Biochemist: The target is a bacterial cupin type-2 domain-containing protein, and the design is a 73-residue minibinder.

Target sequence: MEVIDLKKLIKFYPNKISREMLSDKPEMRIALMCLEAGQMLEPHKAPLRLMMYCVEGKGTFIVGDEEIVADEKTAILCDPLIPHGFRADKGERLVVMAVVTPVE

Starting binder: NDDDDDEDENGQTASDYIYYLKMAIRQIRAVLRKLKKEGPDNPKLRKKLRALLELFVELSRNFIRLLKRKAKR

The two are predicted to dock like this:
Amino acid sequence: MEVIDLKKLIKFYPNKISREMLSDKPEMRIALMCLEAGQMLEPHKAPLRLMMYCVEGKGTFIVGDEEIVADEKTAILCDPLIPHGFRADKGERLVVMAVVTPVE
Amino acid sequence: NDDDDDEDENGQTASDYIYYLKMAIRQIRAVLRKLKKEGPDNPKLRKKLRALLELFVELSRNFIRLLKRKAKR
Repeated sequence: MEVIDLKKLIKFYPNKISREMLSDKPEMRIALMCLEAGQMLEPHKAPLRLMMYCVEGKGTFIVGDEEIVADEKTAILCDPLIPHGFRADKGERLVVMAVVTPVE
Repeated sequence: NDDDDDEDENGQTASDYIYYLKMAIRQIRAVLRKLKKEGPDNPKLRKKLRALLELFVELSRNFIRLLKRKAKR
């Protein structure tokens, strides 16, 4: 059993996205990413099942050709190989928890 | 200084690329098995295989680039 306290792990950097691996197991990887206003994880593809969850703040999930409002308690399930990313909106911070699991 | 945690220009670490490459290989193998069972001409499976192979090449290129940078200093 492992307890993860996000309050102790949320941090922001002016020059890069803060990234913490909450779990790095082959069957489930979990990352916490914290973005200052204007920071963006550029859309990219992965061969994985993915959930992106807005822990706090406000921004935009970018999935395929769609932009979806990322506000607190919004989650997106993204199919493998679909481009995905996210950005913090102007004047806003964004905290995203990403969970990835293998596709058979 | 621990270079294993350094991100490349795509925001990825060496650990990320290794994981992604392993997962891409597992899916390629699964699609190849399905093509053998269902026939080599299934257009959805062939399209998925192409997408996976293209991603594998891209991930490999980026991983090699990261490794070359670490080897220089």

What does the site look like?

Structural biologist: Every structure and effect here comes from a computed prediction of the interface, not from measurement. Target strands present R19 and R29, which form salt bridges with binder D16. Target loops offer P26, P47, L48, P102 and V103 to Y19, Y20, M23, A24 and Q27 on the binder's first helix. From its second helix, L52 meets target L81, and L55 rests on target K45, A46 and P47.

Biochemist: In what direction, if any, does S15→K in the binder move binding?

Structural biologist: Predicted binding stays about level. On the first helix, serine only grazes target D24 and R29, whereas lysine forms a salt bridge with D24. That exposed charge pair may barely repay the cost of shedding water. The starting design remains our reference.

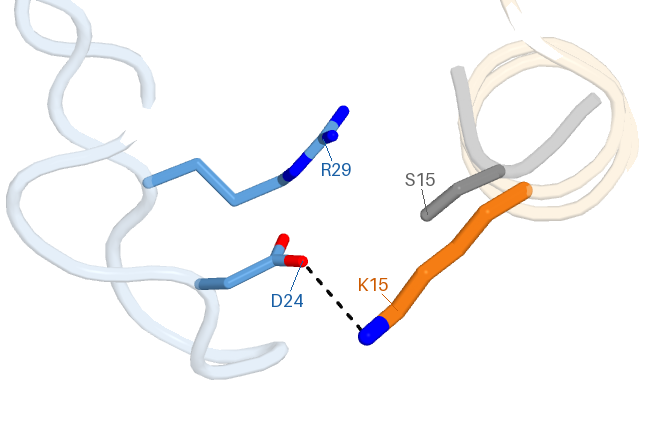
S15→K is shown near target D24 and R29, with the old side chain gray, the new one orange and target residues blue. These views use one predicted model apiece and draw its polar contacts as dashes; only those that persist from model to model count as bonds in the text.

Biochemist: Is complex formation favoured or disfavoured by E9→K?

Structural biologist: Favoured, in the prediction. This loop glutamate has no steady partner, but lysine lies against target E42, plausibly helped by their opposite charges. Nearby, binder E7 gains a salt bridge to target K16, while binder N10 settles against target L41 and hydrogen-bonds to the E42 backbone. This mutant becomes the reference.

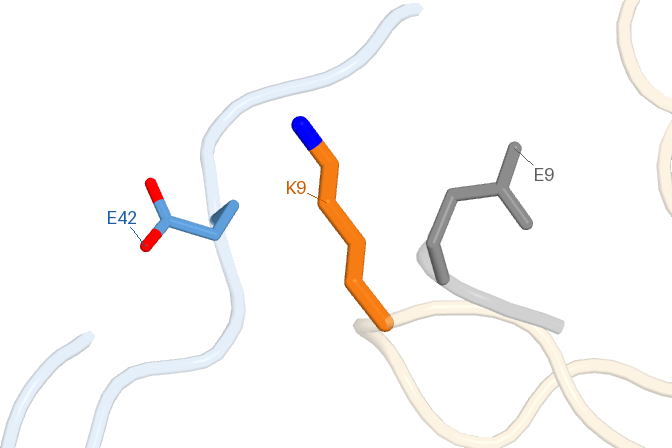
E9→K is shown beside target E42.

Biochemist: Does E7→I make it bind better?

Structural biologist: No, it is predicted to bind worse. The loop trades its salt bridge with target K16 for packing against target R19. Binder G11 gains a backbone hydrogen bond to that arginine, but binder N10 loses target L41 and E42. The new contacts apparently fail to compensate, so E7 stays.

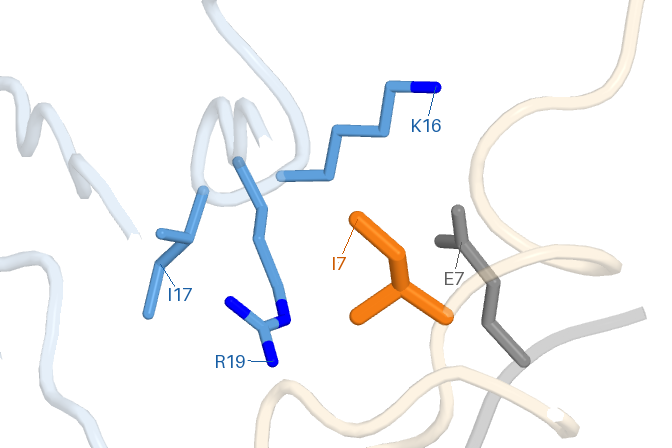
E7→I is shown with target K16, I17 and R19.

Biochemist: With D2→L/N10→T/I25→A, would binding suffer?

Structural biologist: Yes, modelled binding suffers. In the reference, loop residue N10 touches target L41 and E42 and hydrogen-bonds to H44 and the E42 backbone. Threonine merely rests against H44. Binder E7 loses its salt bridge, although binder Y20 and L55 gain packing. Binder positions 2 and 25 have no steady target contact either way, but this mutant alone cannot apportion blame. The reference stands.

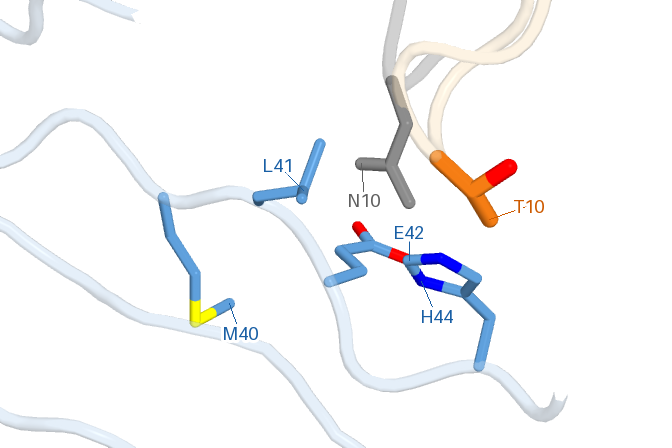
N10→T is shown with target M40, L41, E42 and H44.

Biochemist: How would you characterise the impact of E7→Q/K9→Q/Q12→H on the bound state?

Structural biologist: It is predicted to be destabilised. In the binder loop, Q7 replaces the bridge to target K16 with a hydrogen bond to the target I17 backbone, Q9 hardly reaches target E42, and N10 loses target L41 and E42. The new histidine packs against and hydrogen-bonds to target H44, yet the combination falls short and is not kept.

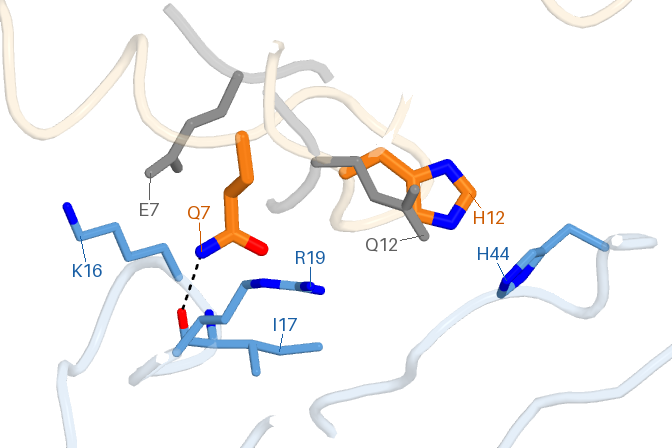
E7→Q and Q12→H are shown with target K16, I17, R19 and H44.

Biochemist: What does N10→F/I18→V/P40→L do to affinity?

Structural biologist: It reduces predicted affinity. Phenylalanine lies against target E42 and H44, but its ring cannot supply asparagine's hydrogen bonds. Binder E7 also loses its bridge, while binder Y20 and L55 add packing. The other two substitutions make no steady target contact, though indirect effects are possible. None is carried forward.

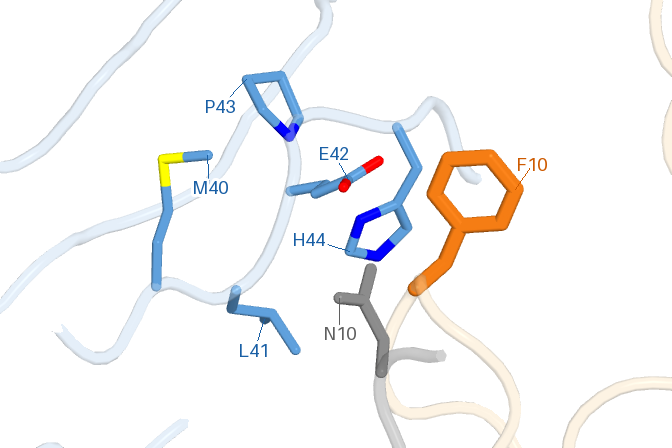
N10→F is shown alongside target residues M40 to H44.

Biochemist: Which way, if any, does Q12→L move binding?

Structural biologist: Downward, by prediction. The loop glutamine only brushes target R19 and H44. Leucine packs against H44, and binder Y20 gains target A46 and P47, but binder E7 loses its bridge and binder N10 loses its L41 contact and E42 backbone bond on the target. A local gain seems to disturb the wider loop, so Q12 stays.

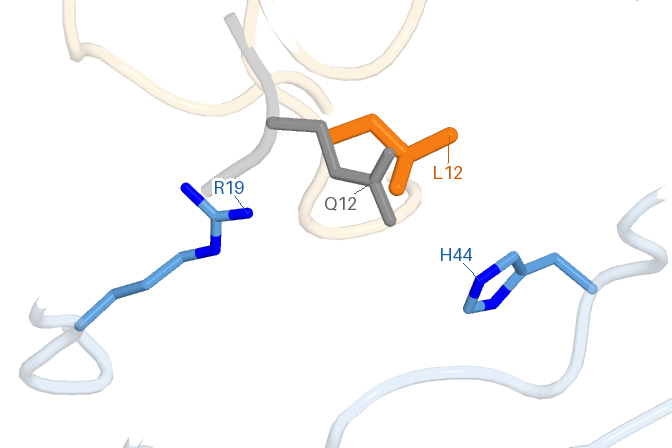
Q12→L is shown with target R19 and H44.

Biochemist: Does D4→N/D16→N/A24→G favour or disfavour the complex?

Structural biologist: It strongly disfavours the modelled complex. On the first helix, neutral N16 has just a hydrogen bond to target R29 where aspartate bridges both R19 and R29. Glycine largely gives up alanine's contact with target P47 and may loosen the helix. Binder position 4 still skims target K16, while other loop contacts rearrange. Losing the charge at 16 is a plausible cause, but it is not isolated. The reference is unchanged.

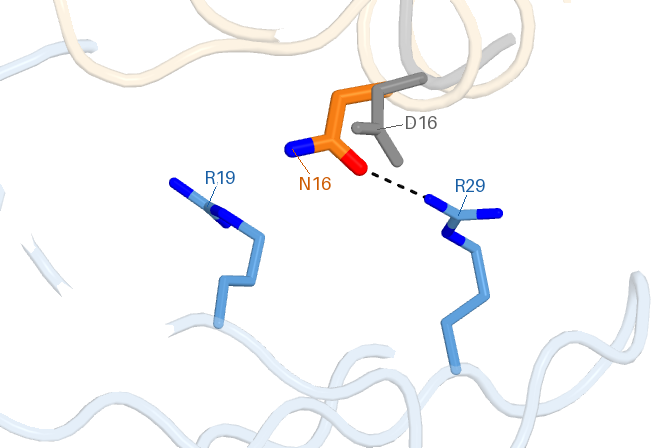
D16→N is shown with target R19 and R29.

Biochemist: Does N10→T on its own improve binding?

Structural biologist: No, computed binding is worse, so this substitution is a setback even without its earlier companions. Threonine touches target H44 but lacks the hydrogen bonds to it and to the E42 backbone, and binder E7 loses its bridge. Asparagine stays; its amide probably has a reach and geometry that threonine's hydroxyl cannot match.

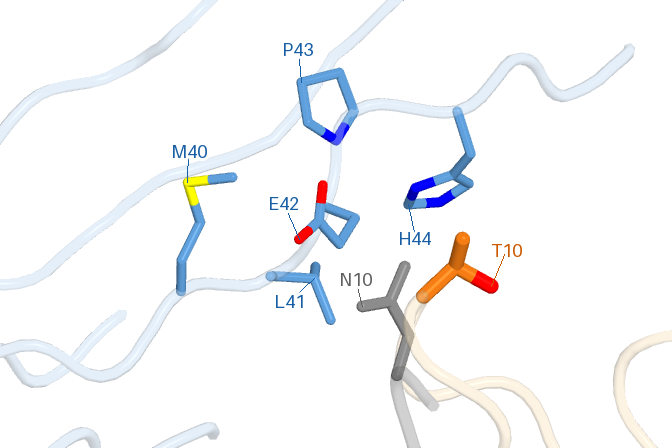
N10→T is shown alongside target residues M40 to H44.

Biochemist: Would binding suffer with N10→S/D16→Q/R26→K?

Structural biologist: Yes, predicted binding suffers greatly, and the mutant is dropped. It alters the loop asparagine, the partner of target R19 and R29, and a first-helix arginine that hydrogen-bonds to the target E104 backbone. The binder can no longer be placed reliably, so I cannot describe new contacts or single out a substitution.

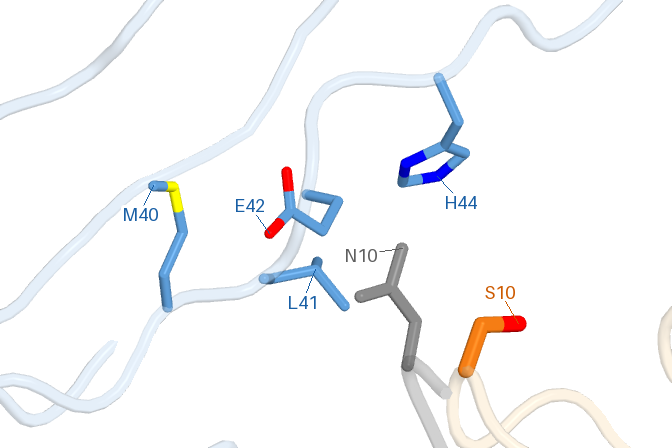
N10→S is shown with target M40, L41, E42 and H44.

Biochemist: How does L55→W affect the bound state?

Structural biologist: It is greatly destabilised in the prediction. Leucine on the second helix fits against target K45, A46 and P47, whereas tryptophan scarcely touches K45. Binder R26, K34 and L52 find new contacts as binder E7 and N10 lose theirs, suggesting that the bulky ring shifts the binder. Leucine is retained.

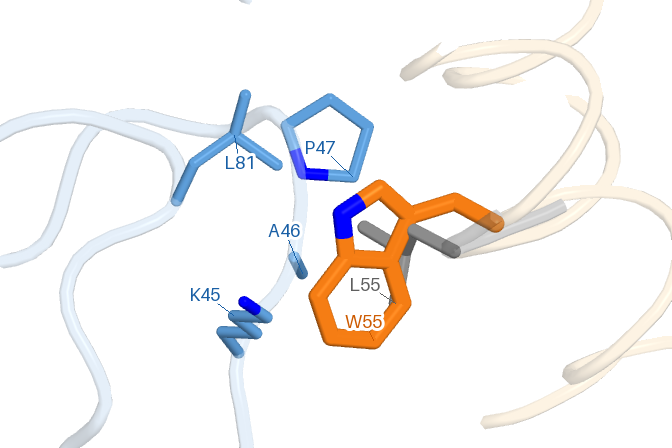
L55→W is shown with target K45, A46, P47 and L81.

Biochemist: What happens to affinity with Q12→A/Y19→H/Q27→R?

Structural biologist: Expected affinity falls sharply, so the reference holds. Binder Y19 normally lies against target P26, R29 and L48, and binder Q27 against target P47 and V103, each also hydrogen-bonding to its proline's backbone. Binder Q12 makes only glancing contact. A smaller ring and an added charge might suit these largely nonpolar patches poorly, but there is no trustworthy bound arrangement to check.

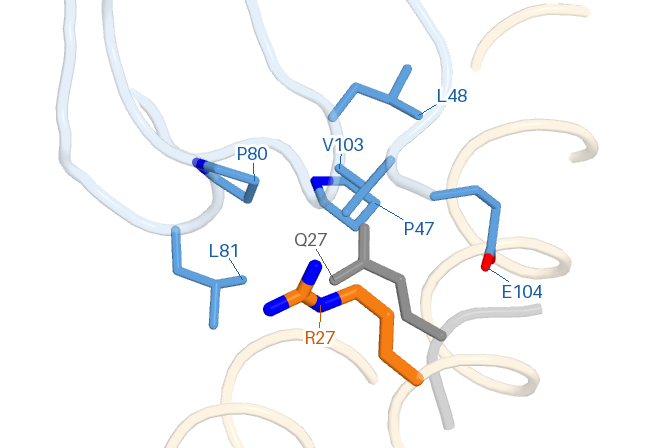
Q27→R is shown with target P47, L48, P80, L81, V103 and E104.

Biochemist: In what direction, if any, does Y20→M/Q27→Y/L32→I take binding?

Structural biologist: Upward, as predicted for the three together. On the first helix, M20 contacts target P47 where tyrosine contacts L48. Binder Y27 keeps the packing on target P47 and V103 without glutamine's hydrogen bond, and binder position 32 has no steady partner either way. Binder E7 loses its bridge. Better nonpolar coverage of the proline could outweigh those losses, though no single substitution can take the credit. This becomes the reference, with K9 retained.

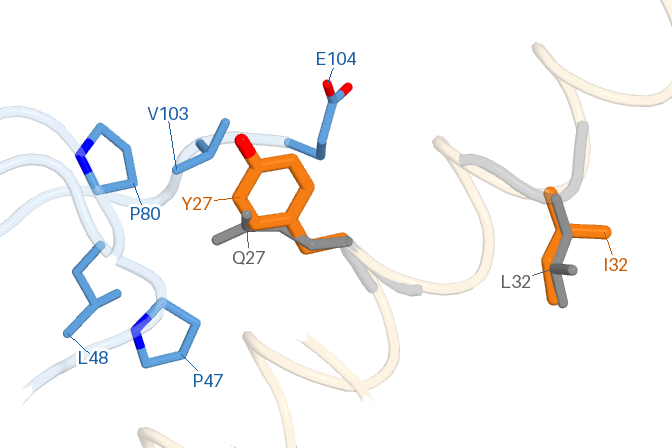
Q27→Y and L32→I are shown with target P47, L48, P80, V103 and E104.

Biochemist: Is complex formation favoured or disfavoured by L67→K?

Structural biologist: Neither; modelled formation is essentially unaffected. Neither side chain at this second-helix position steadily touches the target. Binder R26 gains a salt bridge to target E27 and contact with target P102, without evident benefit. The reference keeps leucine.

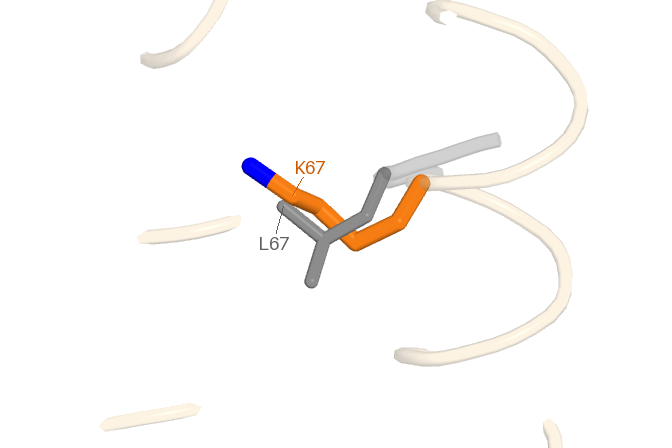
L67→K is shown with no target residue close enough to draw.

Biochemist: Does K22→E make it bind better?

Structural biologist: No, it is predicted to bind far worse, with no dependable placement. K22 on the first helix has no steady target partner, so contacts do not explain this. Reversing its charge might upset the helix or the wider electrostatics. Lysine stays.

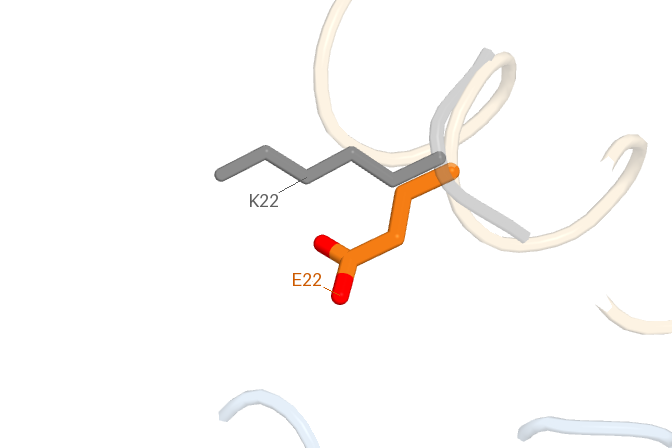
K22→E is laid onto the earlier design's pose, with no target residue close enough to draw.

Biochemist: If D16→Y were made, would binding suffer?

Structural biologist: Yes, severely in the prediction, and the bound arrangement becomes uncertain. Aspartate on the first helix pairs with target R19 and R29. Tyrosine cannot form those salt bridges and may crowd the site. A need for a compact acid would also fit the mutants carrying asparagine or glutamine here. D16 stays.

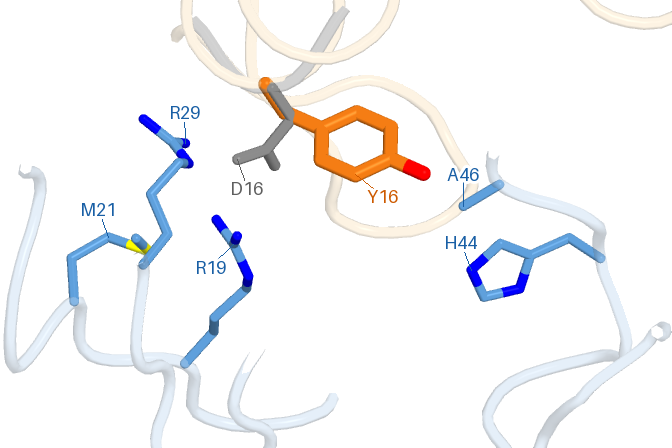
D16→Y is laid onto the earlier design's pose, with target R19, M21, R29, H44 and A46.

Biochemist: Which design comes out best overall?

Structural biologist: The one carrying E9→K/Y20→M/Q27→Y/L32→I. Its predicted binding is far better than the starting design's, and its interface is modelled with confidence.

Final binder: NDDDDDEDKNGQTASDYIYMLKMAIRYIRAVIRKLKKEGPDNPKLRKKLRALLELFVELSRNFIRLLKRKAKR

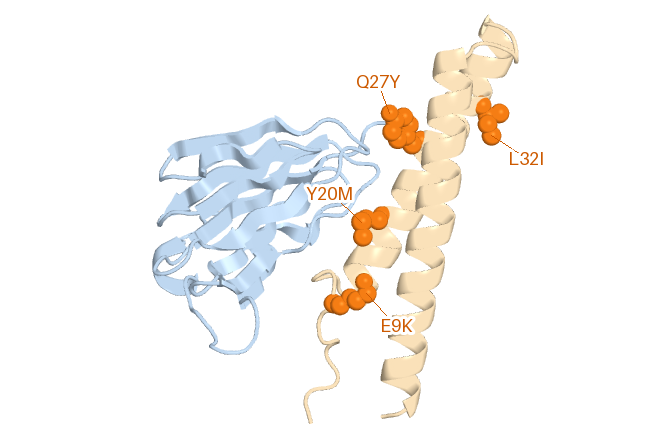
The whole final complex is shown with the target pale blue, the binder pale orange and side chains that differ from the start as orange spheres.

Biochemist: So what does this target want from a binder?

Structural biologist: The predictions favour a compact acid at binder position 16, facing target R19 and R29, beside a broad nonpolar face. On that face, binder Y19 covers target P26, R29 and L48, and binder M23 meets target L48 and P102. Binder M20, A24 and Y27 gather around target P47, with the tyrosine also reaching V103. The second helix supplies L52 against target L81 and L55 against target K45 to P47. Binder R26, A30 and K34 engage target E104 through a backbone hydrogen bond, packing and a salt bridge, respectively. Many of these positions are never varied alone, so their individual worth is uncertain.

In the binder loop, the predictions prefer lysine at 9 and asparagine at 10, although loop contacts are not among the final design's main ones. They argue against isoleucine at 7, leucine at 12, removing the acid at 16, reversing the charge at 22 and putting a residue as bulky as tryptophan at 55.